The target is a bacterial acetyltransferase of the GNAT family: MSSDSAIRLRPGRASDIDAVREIERVSADRFRGTPDAWIADDEPTAPQLLAERAAQGALIVACEADDAPVASIIFRPVEDGLYIEQVDVLPSHAGRRIGAALIDAVADAARARGASALTLSTFRDVPWNAPWYARLGFEVLDVLTPGLAAIRAAHEARGLDESRRVFMRRPVL

The starting binder is an antibody Fv with heavy and light variable domains: VH: QVQLVQSGAEVKKPGASVKVSCKASGYKFTTSNIVWVRQAPGQGLEWMGDLHDPRDKPFYSENFKGRVTMTRDTSTSTVYMELSSLRSEDTAVYYCARASRQVGILTHWGQGTLVTVSS VL: DIQMTQSPSSLSASVGDRVTITCQASQDIVDELSWYQQKPGKAPKLLIYYAKLLEDGVPSRFSGSGSGQDYTLTISSLQPEDFATYYCLQTQVLPKTFGQGTKLEIK

Numbering runs sequentially along each chain. Binder residues are marked heavy or light, and all others belong to the target. Every structure and binding effect here is computed rather than measured, and may be mistaken.

The site has two sides. The heavy chain faces Trp38, the acidic run Asp41, Asp42 and Glu43, and the loop from Gly159 to Asp161. The light chain meets two helices, one carrying Gln48, Leu49 and Glu52, the other Ala150, Ala154 and Ala157. Both chains reach Arg158. Each candidate is built on the best design so far, called the reference, and compared with it.

With light Tyr50Trp, the complex is predicted to hold less tightly than the reference. The tyrosine in light CDR2 rests against Leu49 and hydrogen bonds to Arg158, whereas tryptophan only grazes these two and Arg53. The larger ring lacks a hydroxyl and apparently cannot recover the fit, so the tyrosine stays.

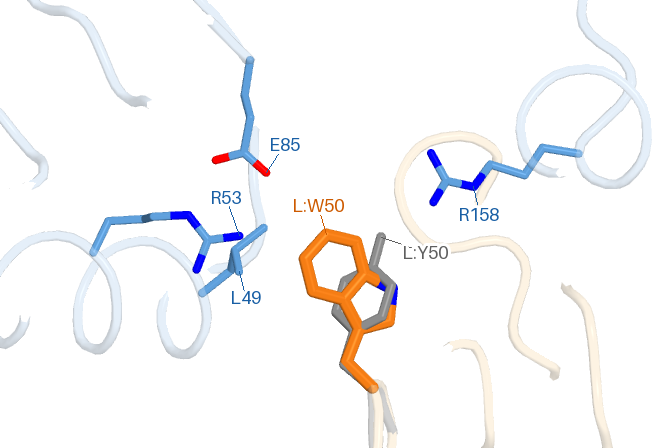
Light Tyr50Trp near Leu49, Arg53 and Arg158, with the old side chain gray, the new one orange and target residues blue. Each close-up shows one of several predicted models, with close polar atoms joined by dashes; the description keeps to bonds found in a majority of the models.

Next comes heavy Asn33Lys/Asp50His, and its predicted effect is strongly unfavorable. Heavy Asn33 in CDR1 normally hydrogen bonds to the backbone of Arg158, while heavy Asp50 just brushes Ala157. The candidate has no reliably modelled binding position. A long, positive lysine may suit the space beside an arginine poorly, but the two edits cannot be judged separately, and both are dropped.

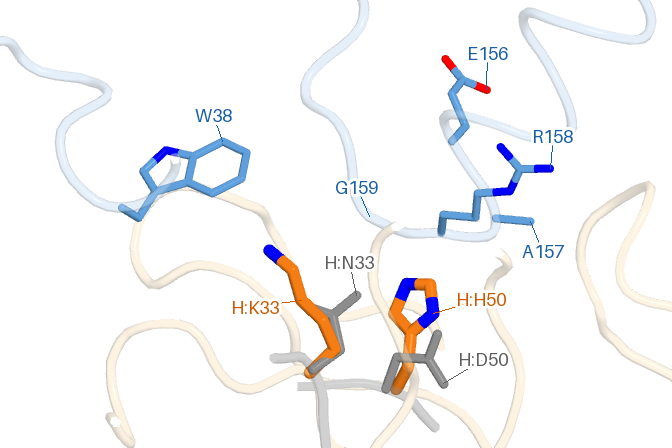
Heavy Asn33Lys/Asp50His beside Ala157, Arg158 and Gly159.

For light Tyr49Glu, the computed verdict is a badly impaired binder. This framework tyrosine hydrogen bonds to Gln48, and with glutamate there the antibody no longer docks convincingly. Glutamate can accept hydrogen bonds too, so the trouble may be the missing ring or the added charge.

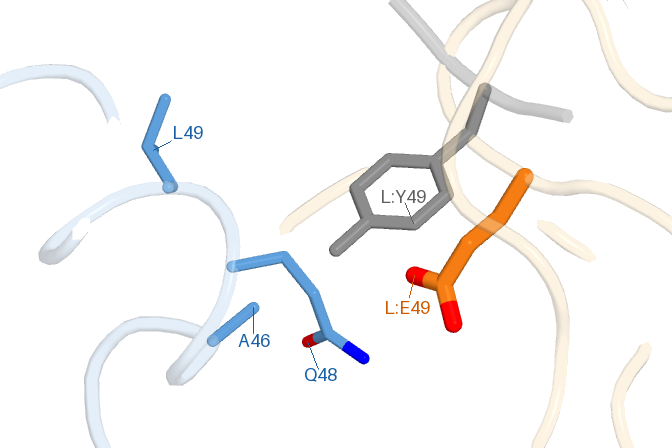
Light Tyr49Glu with Ala46, Gln48 and Leu49.

Basically, light Val30Leu/Tyr49Asn pushes predicted binding far downward. Light Val30 in CDR1 has only a glancing contact with Ala150, light Tyr49 has its bond to Gln48, and neither replacement can be placed with confidence. Asparagine is neutral, which hints that light position 49 needs its ring, although the leucine could share the blame.

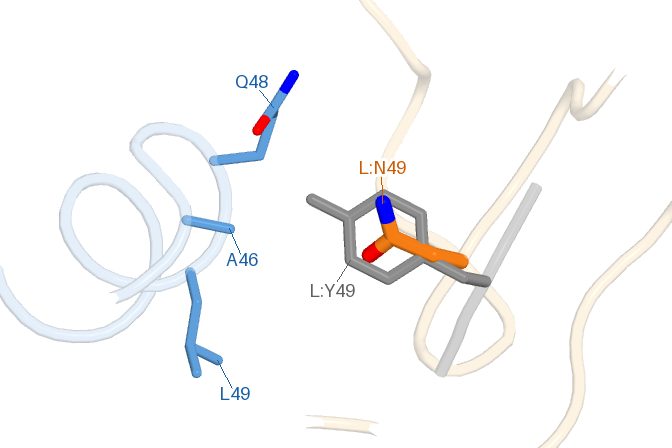
Light Tyr49Asn with Ala46, Gln48 and Leu49.

The candidate with heavy Asp56Asn/Gly104Lys and light Asp56Gly is expected to bind far less tightly than the reference. Removing the charge of heavy Asp56 could ease repulsion from Asp161, and light Asp56 hardly reaches Gln48. Heavy Gly104, however, lies in CDR3 near Arg158, where lysine adds both bulk and like charge. That is a plausible culprit, but with three edits and no dependable model of the complex it remains a guess.

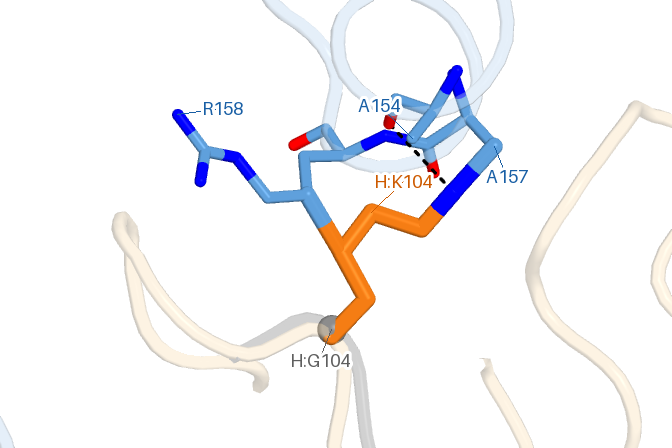
Heavy Gly104Lys near Ala154, Ala157 and Arg158.

Heavy Thr31Val together with light Leu53Ser/Gln92Ala is computed to be very unfavorable for binding. In the reference, heavy Thr31 leans on Asp41, and light Leu53 covers Gln48, Leu49 and Glu52. Light Gln92 lies against Ala150 and hydrogen bonds to the backbone of that helix. Shortening both light side chains probably strips away too much surface, though the resulting complex is too uncertain to show it.

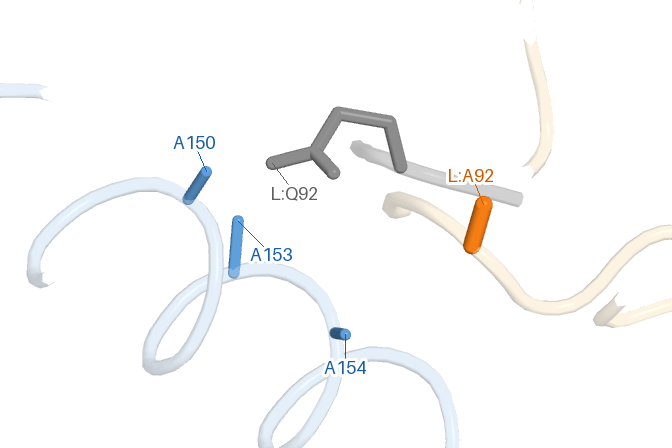
Light Gln92Ala facing Ala150, Ala153 and Ala154.

For heavy Thr31Val/Asp56Gly/Arg101Leu, the prediction is a roughly equivalent binder. The valine gives up the Asp41 contact, and the glycine removes the like charge near Asp161. In heavy CDR3, leucine keeps the arginine's contact with Trp38 and adds Asp42, including a backbone hydrogen bond. Elsewhere, heavy Thr30 bonds to Asp41 and light Lys96 to the Ala157 backbone, while light Leu53 slips off Glu52. Gains and losses may cancel, and the reference is unchanged.

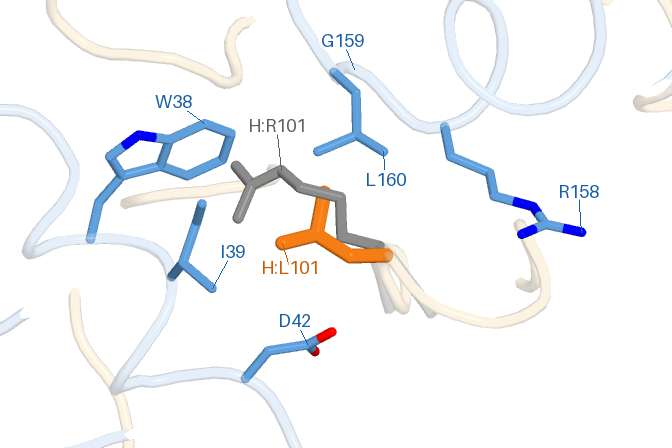
Heavy Arg101Leu among Trp38, Asp42, Arg158 and Leu160.

Heavy Val103Asn sends predicted binding downward. This CDR3 valine lightly touches Ala46 and Arg158, and asparagine keeps only the faint Arg158 contact. Heavy Arg55 also moves away from Arg164 and bonds to the Gly159 backbone, which looks helpful, so the contacts explain little. The valine stays.

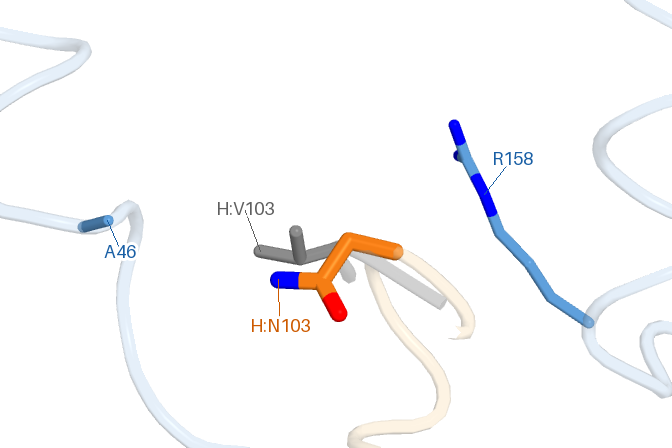
Heavy Val103Asn near Ala46 and Arg158.

The heavy Arg101Glu complex is predicted to be much weaker than the reference. The arginine's packing against Trp38 gives way to a complex with no settled arrangement. Since leucine was tolerated here alongside other edits, positive charge seems dispensable. More likely, a carboxylate is unwelcome between an aromatic ring and the acidic Asp42.

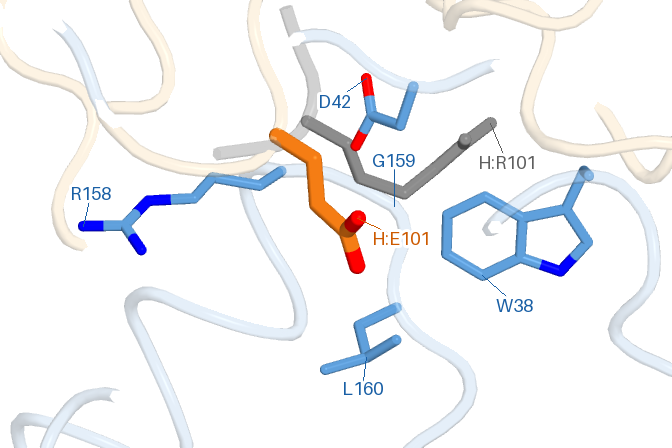
Heavy Arg101Glu among Trp38, Asp42, Arg158 and Leu160.

The predicted effect of light Val30Tyr is strongly favorable. Where valine merely skims Ala150, tyrosine packs against it, and across the interface heavy Thr31 picks up Trp38. Alanine leaves a helix surface low and open, so a broad ring can probably cover what a short side chain misses. This candidate becomes the reference.

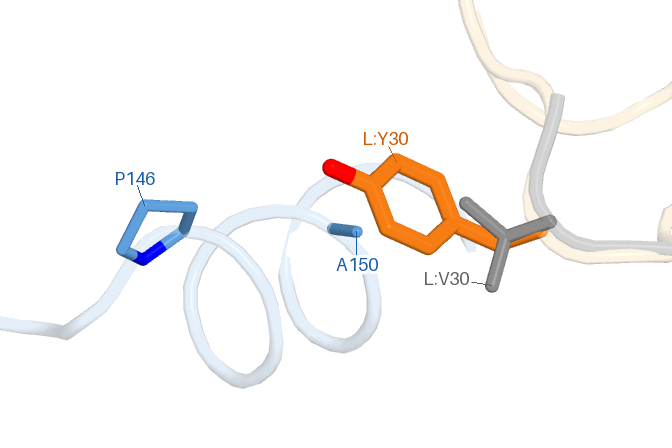
Light Val30Tyr beside Pro146 and Ala150.

Heavy Pro54Val with light Tyr49Trp is modelled as an improved binder. The proline in heavy CDR2 has no lasting target contact, but valine reaches Trp38, which heavy Thr31 now leaves. The light tyrosine, by this point touching Ala46 and bonding to Gln48, becomes a tryptophan that packs against both. This fits the idea that an aromatic face matters more there than the hydrogen bond. Either edit could supply the gain, and both are carried forward.

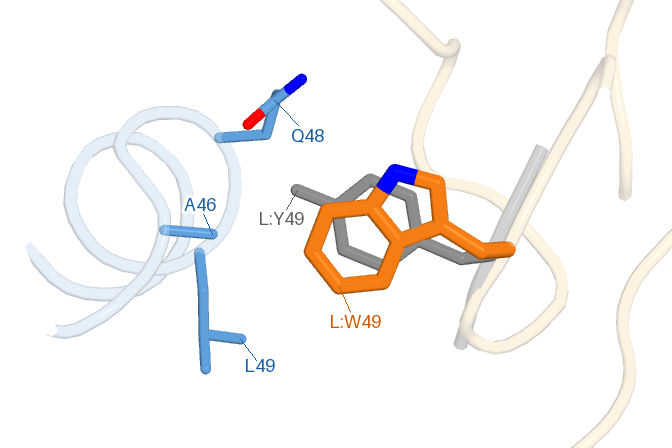
Light Tyr49Trp with Ala46, Gln48 and Leu49.

Heavy Arg101Leu plus light Lys52His/Gln92Leu moves predicted binding upward. Heavy Leu101 gives up a salt bridge that the arginine has by now formed with Asp42, and nestles against the hydrophobic Trp38 and Leu160. Light His52 replaces a salt bridge to Glu52 with a hydrogen bond and packing. Light Leu92 trades hydrogen bonds to the helix backbone for nonpolar contact with Ala150 and Ala153.

Meanwhile, heavy Phe29 settles onto Arg25, Asp42 and Glu43, and light Leu53 loses Gln48. Closer packing seems to outweigh the lost polar bonds, though no single edit can claim the credit. All three enter the reference.

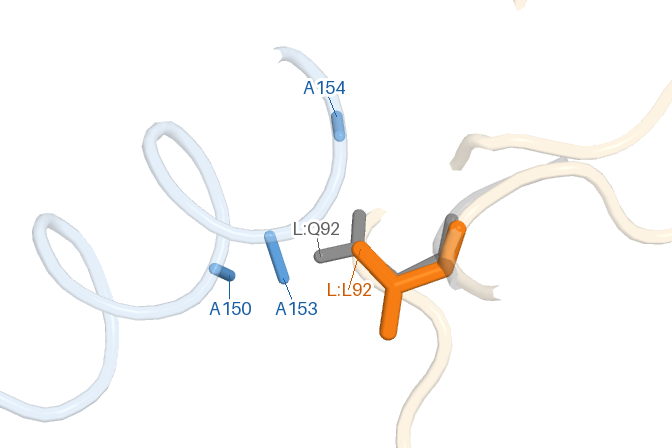
Light Gln92Leu facing Ala150, Ala153 and Ala154.

With heavy Val54Tyr/Leu101Asn and light Tyr50Phe, the complex is expected to be less tight than the reference. Heavy Tyr54 keeps Trp38 and adds a hydrogen bond to the Asp161 backbone, but heavy Asn101 loses the leucine's snug fit with Trp38 and Leu160. Light Phe50 cannot make the hydrogen bond that the tyrosine now offers Arg76. Heavy Phe29 also loses its new contacts as heavy Lys28 meets Asp41. The losses plausibly dominate, and none of the edits is kept.

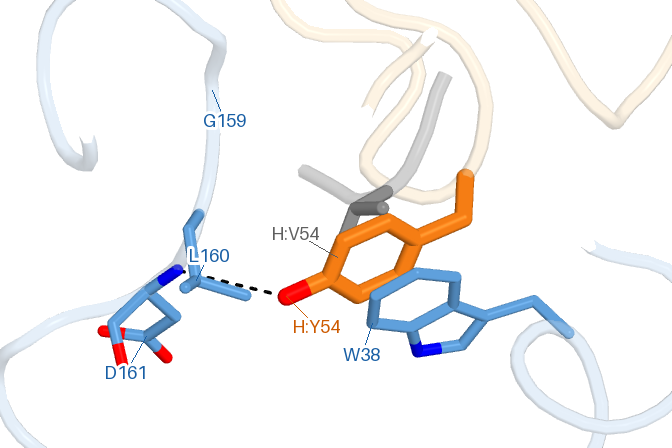
Heavy Val54Tyr near Trp38, Gly159, Leu160 and Asp161.

On its own, light Leu92Ala is predicted to be unfavorable. Alanine makes a backbone hydrogen bond with Ala154 but gives up the packing on Ala150 and Ala153, which suggests this CDR3 position needs a longer side chain. Heavy Phe29 again loses its hold, while heavy Lys28 forms a salt bridge with Asp41, so even one small edit can shift distant contacts. The leucine stays.

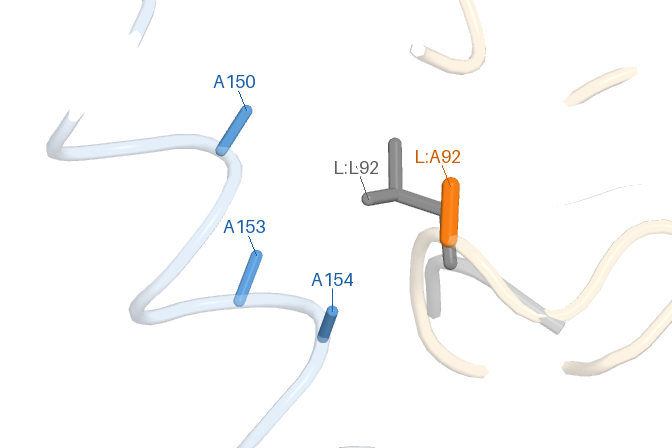
Light Leu92Ala facing Ala150, Ala153 and Ala154.

For heavy Arg55Lys with light Tyr30Gln, the computed verdict is a much poorer binder. The lysine gains a salt bridge to Asp161 but loses the arginine's contact with Gly159, and the glutamine still touches Ala150. Heavy Phe29 lets go once more, while heavy Lys28 meets Asp41 and light Asp56 bonds to Gln48. These contacts do not readily explain so large a drop. Losing the tyrosine ring is a reasonable suspect, given its earlier effect alone, but neither edit is isolated here.

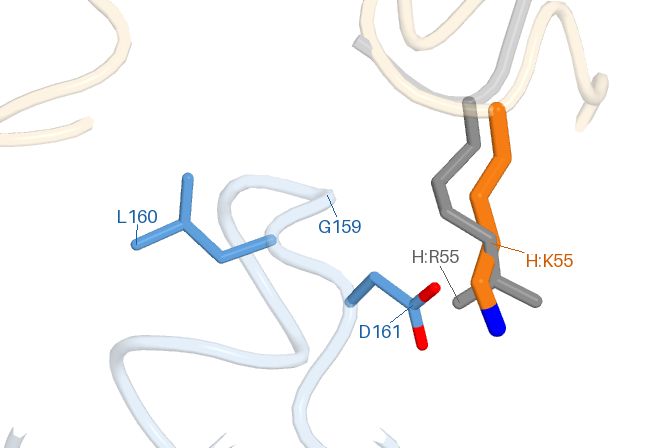
Heavy Arg55Lys beside Gly159, Leu160 and Asp161.

The best design overall carries heavy Pro54Val/Arg101Leu and light Val30Tyr/Tyr49Trp/Lys52His/Gln92Leu. It has a confidently modelled interface and is predicted to bind far better than the start.

Its sequence is: VH: QVQLVQSGAEVKKPGASVKVSCKASGYKFTTSNIVWVRQAPGQGLEWMGDLHDVRDKPFYSENFKGRVTMTRDTSTSTVYMELSSLRSEDTAVYYCARASLQVGILTHWGQGTLVTVSS VL: DIQMTQSPSSLSASVGDRVTITCQASQDIYDELSWYQQKPGKAPKLLIWYAHLLEDGVPSRFSGSGSGQDYTLTISSLQPEDFATYYCLQTLVLPKTFGQGTKLEIK

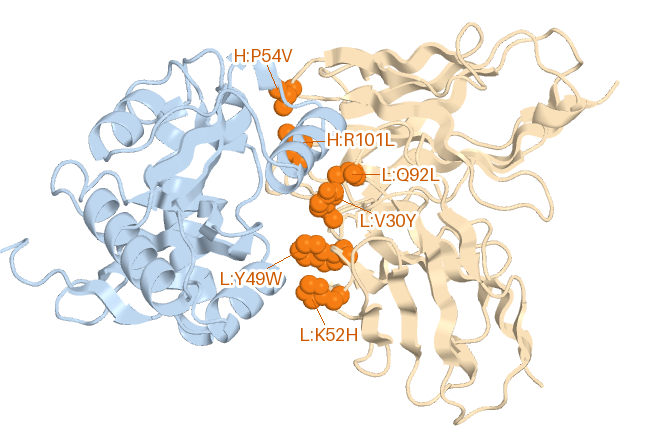
The whole final complex, with the target pale blue, the binder pale orange and side chains that differ from the start as orange spheres.

Against this target, the predictions favor covering the exposed nonpolar patches. The clearest cases are tyrosine at light 30 and leucine at light 92, both on the alanine-rich helix. With support from combined edits, they also favor a large aromatic at light 49 over Ala46 and Gln48, and hydrophobic side chains at heavy 54 and 101 around Trp38. Light Leu53 on Leu49 and Glu52, and heavy Phe29 on Arg25 and the acidic run, extend that packing.

The favored design also keeps polar anchors. Light Tyr50 bonds to Arg76 and light His52 to Glu52, heavy Arg98 pairs with Glu43, and light Glu32 and heavy Asn33 and Gln102 hold Arg158. The predictions disfavor glutamate at light 49 or heavy 101, tryptophan at light 50, asparagine at heavy 103 and alanine at light 92. More tentatively, they warn against lysine near Arg158, and against giving up close packing for an extra hydrogen bond or salt bridge.